A nanobody against an ABC transporter ATPase, swap by swap

Near the C-terminal end of the target, an arginine followed by a phenylalanine offers a binder both a positive charge and a greasy aromatic face. The target is an ABC transporter ATPase, possibly one domain of it, and the binder is a nanobody, whose three variable loops (CDR1, CDR2 and CDR3) make the contacts. Structures and binding outcomes here are all computed; none has been tested in the laboratory. Numbering simply counts along each chain as shown.

Target: MFTEYKNLPKNARVWIYQANREFTNKEVDFLSTKTQQFINSWTRHGDNLKGSFTIKYNQFLVLAVDESFNNVSGCSIDSSVHFVQQLQNDLNIDLMDKMNVTFKDNDTINLVKLSDFQKYAKENKITKDTIVFNNMVNTKEDFEQNWEVPAKDSWHNRFLV

Starting nanobody: QVQLQESGGGLVQSGGSLRLSCAASRNDFKMLFIGWYRQAPGNQRELVASIDFFDDTKYVDSVKGRFTISRDIAENTVYLQMNSLNPEDTAVYYCKGLFVNRVPMAEYWGKGTQVTVSS

The two are predicted to dock like this:
Amino acid sequence: MFTEYKNLPKNARVWIYQANREFTNKEVDFLSTKTQQFINSWTRHGDNLKGSFTIKYNQFLVLAVDESFNNVSGCSIDSSVHFVQQLQNDLNIDLMDKMNVTFKDNDTINLVKLSDFQKYAKENKITKDTIVFNNMVNTKEDFEQNWEVPAKDSWHNRFLV
Amino acid sequence: QVQLQESGGGLVQSGGSLRLSCAASRNDFKMLFIGWYRQAPGNQRELVASIDFFDDTKYVDSVKGRFTISRDIAENTVYLQMNSLNPEDTAVYYCKGLFVNRVPMAEYWGKGTQVTVSS
């Protein structure tokens, strides 16, 4: 059951899927249509989930569920993974490679493999103050406050010098 | 879901050694980072040692030279070799792992194992 993202509670559960490239405007329209259709059919044990999505920087698809309405299950999560896999096939894009790391450089979002991220940190091209995207955030509130943060305030801190 | 299982805790005399193990329940997950934390009564959990995907290790100063973290990728297990133990090392030891899978990445805690060092 689709609702507007802004109407979800602060404790809504979120999942962030980072693309390996920027979406085109046509692809954003496709993603929005397909994701709304998925959410309208998304269930736990035959009961509707109340959810939404948002797209950030034309590169991040965020799914969200109000668990006060109905909780997600392992089967619900598996169906969302299957949906995202289908999006990957439809757009010829990767949304699930967690070895891809994004960071900001002069307001441009860069994407590198984790090994290159660590190399750039050793070369001082990435620092503790470099803005990164913490895709581990799991609530709407945490996403709003702690997603786009300096590297020192994220799991990325491990890989800094 | 990943479950982490610690083992190897126990009672040991000062100057003794223990080897802790942290085994992950799933072998289809990649470990980007795993750390050993300890919590003495009345204190907060503190990081003791960590190892990452590139086998880079880090240690808190109080354990450098005495503790060694290592991993066995085939067994999906991380070890903490603790030598020259002293009573100040007495704590519950927990492993925490950052894992990659087909769902968004997540951190998981183990349930902990008690280490008691007698004088």
């Amino acid at each position: 059951m689709f609702t507007e993202y802004k109407n979800l509670p602060k404790n809504a559960r979120v999942w962030i899927y980072q693309a390996n490239r920027e979406f085109t405007n046509k692809e954003v329209d496709f993603l929005s249509t397909k994701t709304q259709q998925f959410i309208n059919s998304w269930t736990r044990h035959g009961d509707n989930l109340k959810g939404s999505f948002t797209i950030k920087y034309n590169q991040f698809l965020v799914l969200a569920v109000d668990e006060s309405f109905n909780n997600v299950s392992g089967c619900s999560i598996d169906s969302s993974v299957h949906f995202v896999q289908q999006l990957q096939n439809d757009l010829n894009i990767d949304l699930m490679d967690k070895m891809n790391v994004t960071f900001k450089d002069n307001d441009t979002i860069n994407l590198v493999k984790l090994s290159d991220f660590q190399k750039y940190a050793k070369e001082n091209k990435i620092t503790k103050d470099t803005i990164v995207f913490n895709n581990m955030v799991n609530t709407k509130e945490d996403f709003e406050q702690n997603w786009e943060v300096p590297a020192k305030d994220s799991w990325h801190n491990r890989f800094l010098v | 879901q990943v479950q982490l299982q610690e083992s190897g805790g126990g009672l040991v005399q000062s100057g003794g050694s223990l080897r802790l193990s942290c085994a992950a329940s799933r072998n289809d997950f990649k470990m980007l980072f795993i750390g050993w934390y300890r919590q003495a009564p009345g204190n907060q959990r503190e990081l003791v040692a960590s190892i990452d995907f590139f086998d880079d290790t880090k240690y808190v100063d109080s354990v450098k030279g005495r503790f060694t973290i290592s991993r066995d990728i085939a067994e999906n297990t991380v070890y903490l070799q603790m030598n020259s133990l002293n009573p100040e090392d007495t704590a519950v030891y927990y492993c925490k792992g950052l894992f990659v899978n087909r769902v968004p990445m997540a951190e998981y805690w183990g349930k902990g194992t008690q280490v008691t060092v007698s004088s």

The arginine is the target's R158 and its neighbor is F159. In the starting model, the binder's D52 paired its negative charge with R158, S50 hydrogen-bonded to it, and F33 lay against it. F54 reached L114, S115, Q118 and F159 of the target. L32 and F53 met M99, while from CDR3 L98 and M105 covered M136 and W155. Each mutant below is compared with the parent, meaning the best design at that point.

1. The first mutant combined S50->Y and T57->I in CDR2 with A106->G in CDR3. It was predicted to bind worse than the starting design, which stayed the parent. S50 had hydrogen-bonded to the target's R158, T57 had no steady partner, and A106 only grazed M136. The model of the mutant was too uncertain for its new contacts to be read. Tyrosine is far bulkier than serine, so crowding near R158 is one possible reason, but the three swaps came together and none can be singled out.

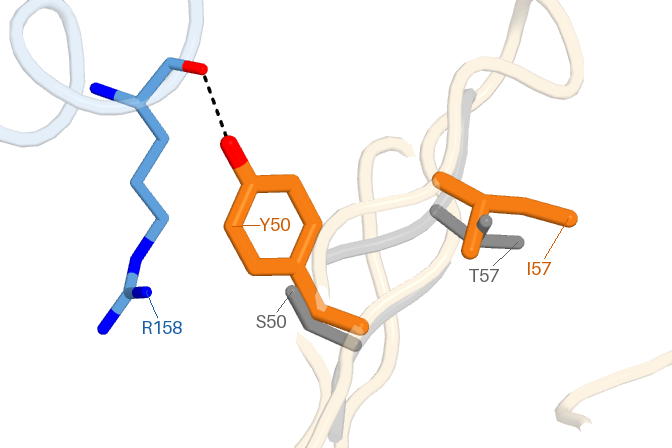
Close-up of S50->Y and T57->I near the target's R158, with the old side chains gray, the new ones orange and the target's residues blue. In every panel, a dashed line is a polar contact in that particular model; the text goes by what most predictions agree on, which may be fewer bonds.

2. Next came K30->I in CDR1 with R102->S and P104->Q in CDR3. This mutant came out far ahead in the prediction and became the parent. K30 had touched nothing steadily, whereas I30 rested against the target's M99. R102 had only skimmed V81, Q85 and M96; S102 settled on M96. P104 had leaned on W15, and Q104 made just a light contact with K98. Around R158 the partners changed: the binder's E107 now formed a salt bridge with it, D52 gave its own up, S50 lost its hydrogen bond, and K96 came near with a like charge. Greasy isoleucine against methionine is a plausible gain, though the trio was never separated.

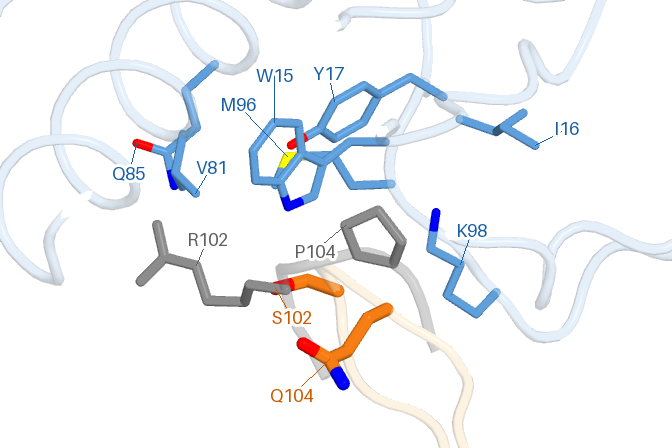
Close-up of R102->S and P104->Q beside the target's W15, Y17, V81, Q85, M96 and K98.

3. F33->A in CDR1, F54->Y in CDR2 and M105->W in CDR3 were then tried on the new parent. The mutant fell behind in the prediction, and the parent stayed. A33 still met R158, but with much less surface than phenylalanine. Y54 kept L114 and S115 and added M99, yet let go of Q118 and F159. W105 held M136 and W155 and extended to K98 and N135. Elsewhere, S50 regained its hydrogen bond to R158, while I30 left M99. The lost aromatic surface at 33 may have cost more than the larger tryptophan returned, but the swaps cannot be told apart.

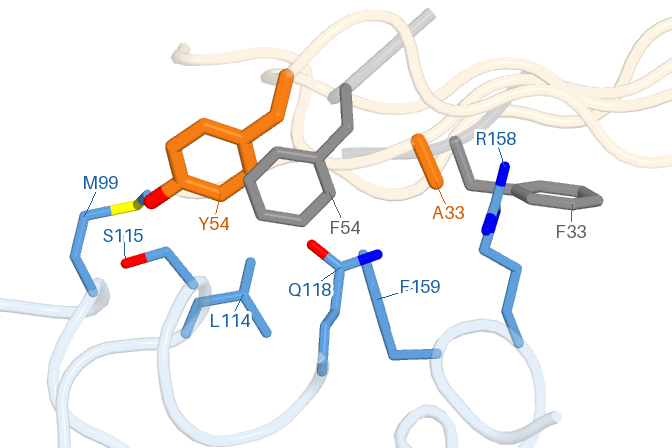
Close-up of F54->Y and F33->A with the target's M99, L114, S115, Q118, R158 and F159.

4. The next mutant paired F33->D in CDR1 with A106->L in CDR3. Its predicted binding was worse, so the parent was kept. D33 formed a salt bridge with the target's R158 where F33 had lain against it, and L106 found no steady partner in place of A106's faint touch on M136. The whole binder also sat differently on the target, so the contacts cannot be matched one for one. The opposite charge was evidently not enough to rescue this pair, perhaps because aspartate offers so little greasy surface.

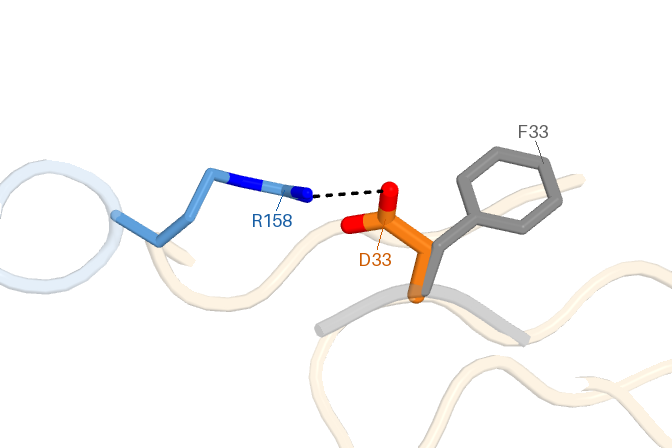
Close-up of F33->D at the target's R158, with the old binder laid onto the new pose.

5. L32->G was a single swap in CDR1. It was predicted to bind far worse, and the parent stayed. L32 had rested on the target's M99; with glycine, no trustworthy arrangement of the contact emerged. Because nothing else changed, the loss belongs to this position. Glycine has no side chain, so it probably left M99 without its greasy partner.

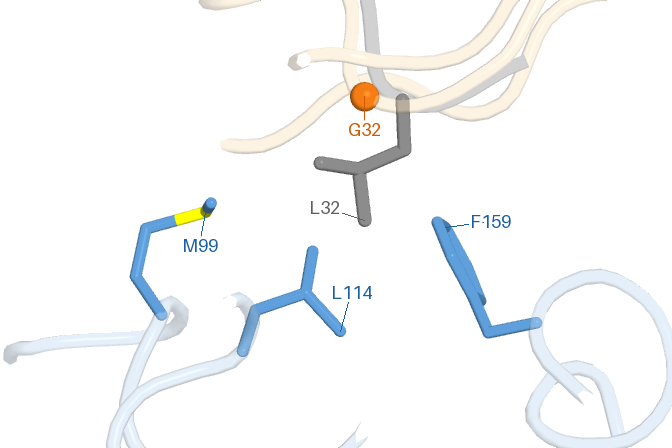
Close-up of L32->G with the target's M99, L114 and F159.

6. Two CDR1 swaps followed, I30->Y and F33->I. The prediction put this mutant level with the parent, which was kept. Y30 lost the contact with M99 that I30 had made. I33 still covered R158 and also reached F159. Meanwhile L32 gained W155 and F159, and S50 regained its hydrogen bond to R158, but D56 lost its hydrogen bond to Q118 and E107 its salt bridge with R158. Isoleucine is smaller than phenylalanine but just as greasy, which may be why position 33 accepted it in this pairing.

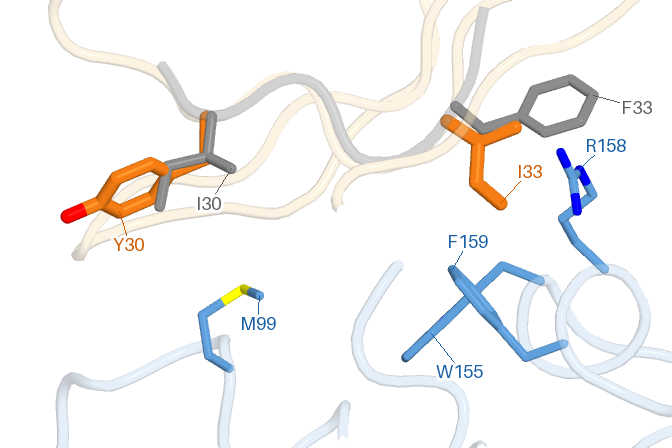
Close-up of F33->I and I30->Y with the target's M99, W155, R158 and F159.

7. V103->A, alone in CDR3, made no real difference to the prediction, and the parent stayed. V103 had lightly touched the target's W15, Y17, V81 and K98, and A103 touched the same four just as lightly. The neighboring S102 picked up a hydrogen bond to K98 through its backbone. A side chain making such loose contact probably has little to lose when trimmed.

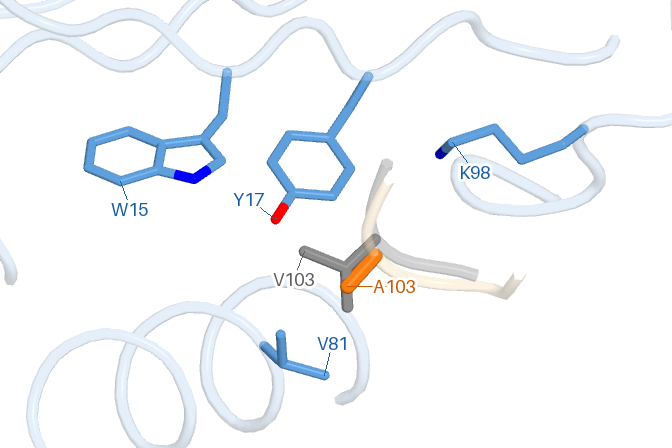
Close-up of V103->A with the target's W15, Y17, V81 and K98.

8. This mutant joined L32->I in CDR1 with L98->Q and Q104->E in CDR3. It was predicted to bind worse, leaving the parent in place. I32 kept M99 and added L114 and F159, while Q98 still lay against M136 and W155. E104 made only the same slight contact with K98 as Q104 had. On paper little was lost; one possible reason is that polar glutamine suits greasy M136 and W155 less well than leucine does.

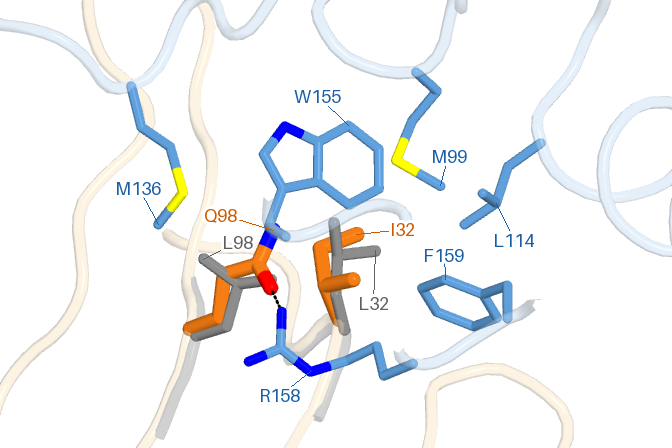
Close-up of L32->I and L98->Q with the target's M99, L114, M136, W155, R158 and F159.

9. L32->I and F33->D in CDR1 were combined with D56->W in CDR2. The mutant dropped far behind in the prediction, and the parent was kept. I32 again touched M99, L114 and F159, and D33 again formed a salt bridge with R158. D56 had hydrogen-bonded to Q118; W56 lay against K122 instead. D52 took up a hydrogen bond to Q118, and K58 gained two to the target's backbone, at R158 and L160. These contacts do not explain so large a drop.

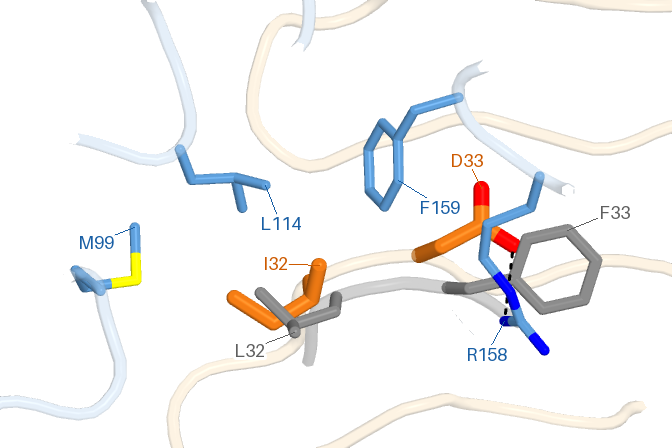
Close-up of L32->I and F33->D with the target's M99, L114, R158 and F159.

10. F53->I in CDR2 came with S102->K in CDR3. This mutant was predicted to bind better and became the new parent. I53 held M99 just as F53 had. K102 stayed on M96, as S102 had, and added a backbone hydrogen bond to K98. L32 now also reached W155, F33 reached F159, and S50 regained its hydrogen bond to R158, though E107 lost its salt bridge there. Lysine's long carbon chain may cover M96 more fully than serine can, but the two swaps were not separated.

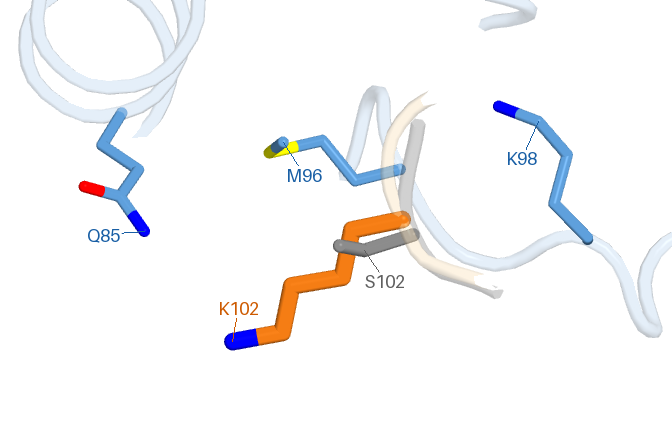
Close-up of S102->K with the target's Q85, M96 and K98.

11. On this parent, F54->D in CDR2 was joined by K102->R in CDR3. The pair was predicted to bind worse, and the parent held. F54 had covered L114, S115, Q118 and F159; D54 only brushed S115 and Q118. R102 spread thinly over Y17, V81, Q85, M96 and K98 and lost the backbone hydrogen bond to K98. D52 also traded its salt bridge with R158 for a hydrogen bond to Q118. Small, charged aspartate probably cannot replace a broad aromatic ring, though the arginine may share the blame.

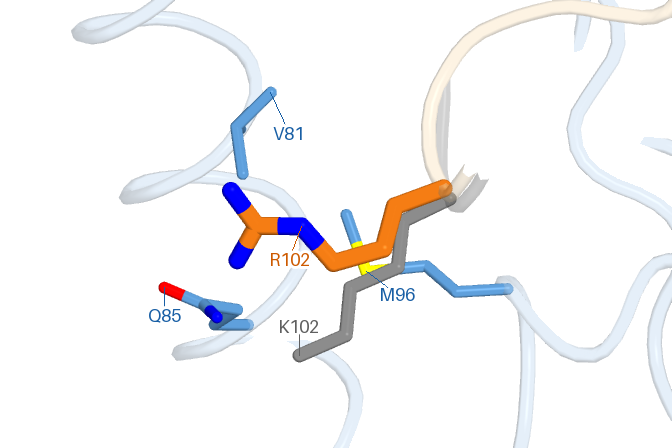
Close-up of K102->R with the target's V81, Q85 and M96.

12. F54->S in CDR2 and L98->I in CDR3 formed the next mutant. It scarcely moved in the prediction, so the parent was kept. S54 gave up F54's wide contact for a hydrogen bond to Q118, and I98 touched M136, W155 and R158 only loosely. In return, D52 hydrogen-bonded to Q118, D56 formed a salt bridge with K122, and K58 hydrogen-bonded to the backbone of L160. These new polar contacts may have offset the lost greasy ones.

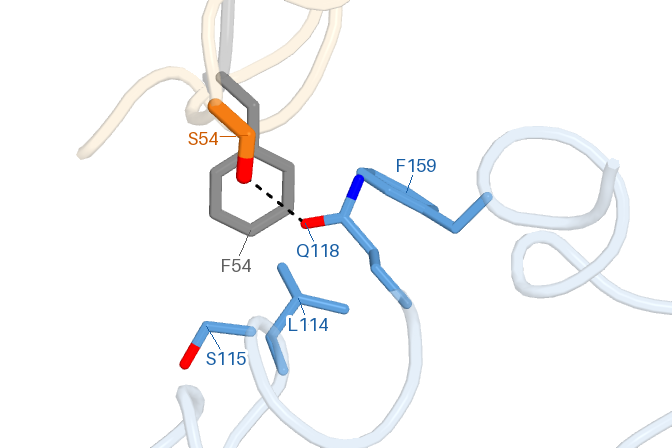
Close-up of F54->S with the target's L114, S115, Q118 and F159.

13. Two CDR3 swaps, L98->D and K102->F, were made together. Predicted binding was worse, and the parent stayed. D98 formed a salt bridge with R158 and kept M136, but let go of W155. F102 still met M96 without the backbone hydrogen bond to K98. L32 also left W155, and S50 lost its hydrogen bond to R158. A charge where leucine had faced greasy side chains is a likely cost, but K102->F may have contributed.

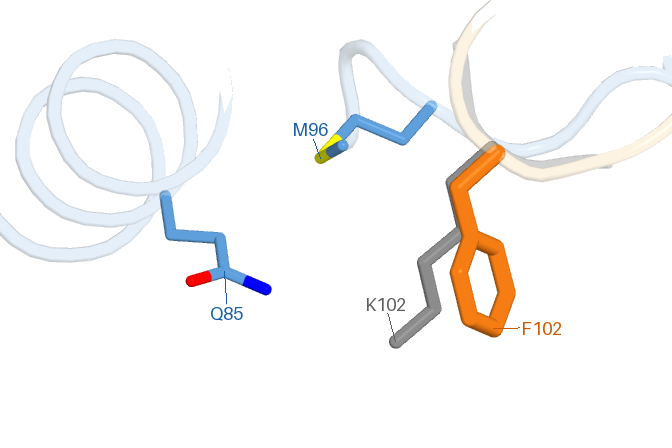
Close-up of K102->F with the target's Q85 and M96.

14. F33->Q in CDR1 was paired with V100->Q in CDR3. This mutant came out far behind in the prediction, and the parent was kept. Q33 hydrogen-bonded to R158 and stayed against it but lost F159, while Q100 remained on K98 as V100 had been. L32 came away from both M99 and W155. Several polar contacts appeared, including D56 with K122, yet they did not make up the difference. Replacing a large greasy ring with a polar side chain probably weakened this patch, although the second swap clouds the picture.

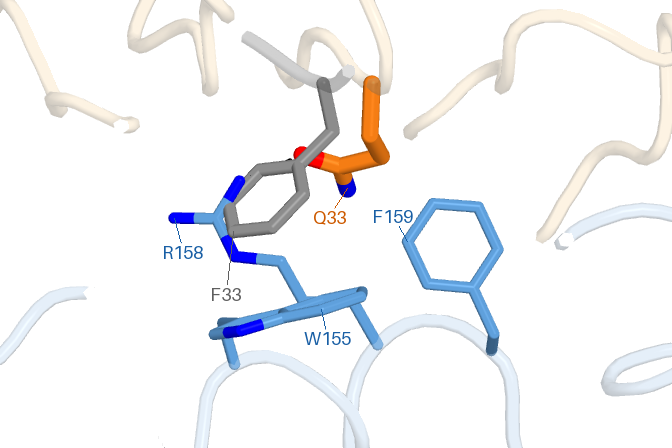
Close-up of F33->Q with the target's W155, R158 and F159.

15. D52->L was a single swap in CDR2. It was predicted to bind better and replaced the parent. D52 had lain against R158 and F159 and formed a salt bridge with R158; L52 kept both neighbors without the salt bridge. Around it, L32 exchanged W155 for L114, I53 reached F159, and D56 formed a salt bridge with K122, while S50 lost its hydrogen bond to R158. Leucine's greasy surface probably suits F159 better than a charged group does, and here that seems to have outweighed the lost charge pair.

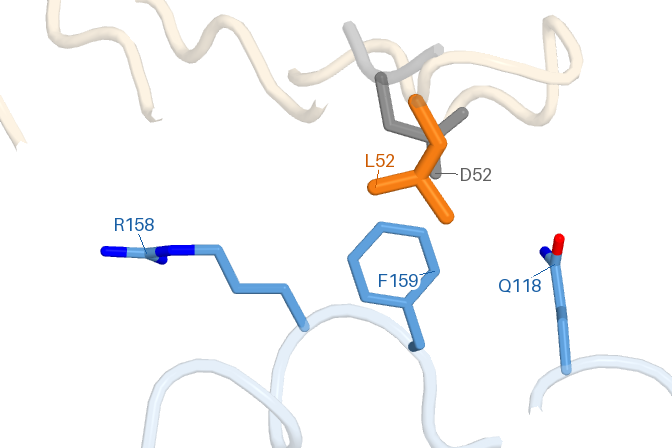
Close-up of D52->L with the target's Q118, R158 and F159.

The last mutant is the overall best, predicted to bind far better than the starting design. It carries K30->I, D52->L, F53->I, R102->K and P104->Q.

Final nanobody: QVQLQESGGGLVQSGGSLRLSCAASRNDFIMLFIGWYRQAPGNQRELVASILIFDDTKYVDSVKGRFTISRDIAENTVYLQMNSLNPEDTAVYYCKGLFVNKVQMAEYWGKGTQVTVSS

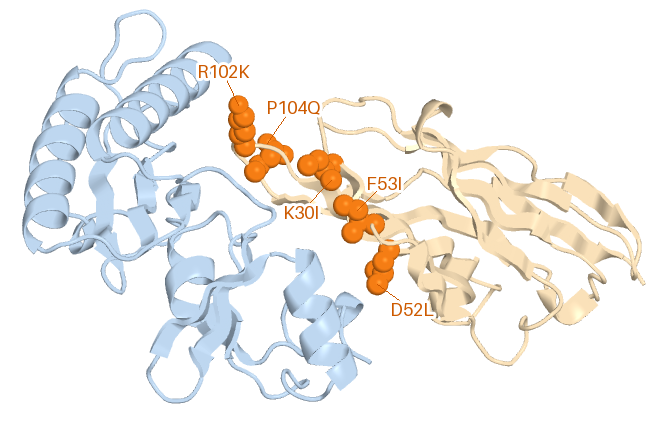
The whole final complex, target pale blue and binder pale orange, with the side chains that differ from the start as orange spheres.

What this target wants, as far as the predictions show, is a greasy center with polar contacts around it. The clearest lessons come from single swaps. Position 32 needs a real side chain to meet M99: leucine served, and glycine was far worse. Position 52 favored leucine over aspartate beside R158 and F159, even at the price of a salt bridge. Position 103 mattered little, since alanine did as well as valine.

Other lessons are less certain because swaps came together. Position 33 favors a large greasy side chain over R158; isoleucine was tolerated, while alanine, aspartate and glutamine appeared only in mutants that fell behind. Position 98 favors leucine or isoleucine near M136 and W155, with glutamine and aspartate both in losing company. Phenylalanine at 54 is a sound default, though serine was tolerated alongside L98->I. At 102, lysine over M96 was part of an improvement, while arginine and phenylalanine in its place were not. Aspartate at 56 is worth keeping for Q118 and K122.

The main thing to avoid is trading greasy surface for a charge just because R158 is near. Aspartate at 33 or 98 did form the salt bridge, yet every mutant carrying one was predicted to bind worse.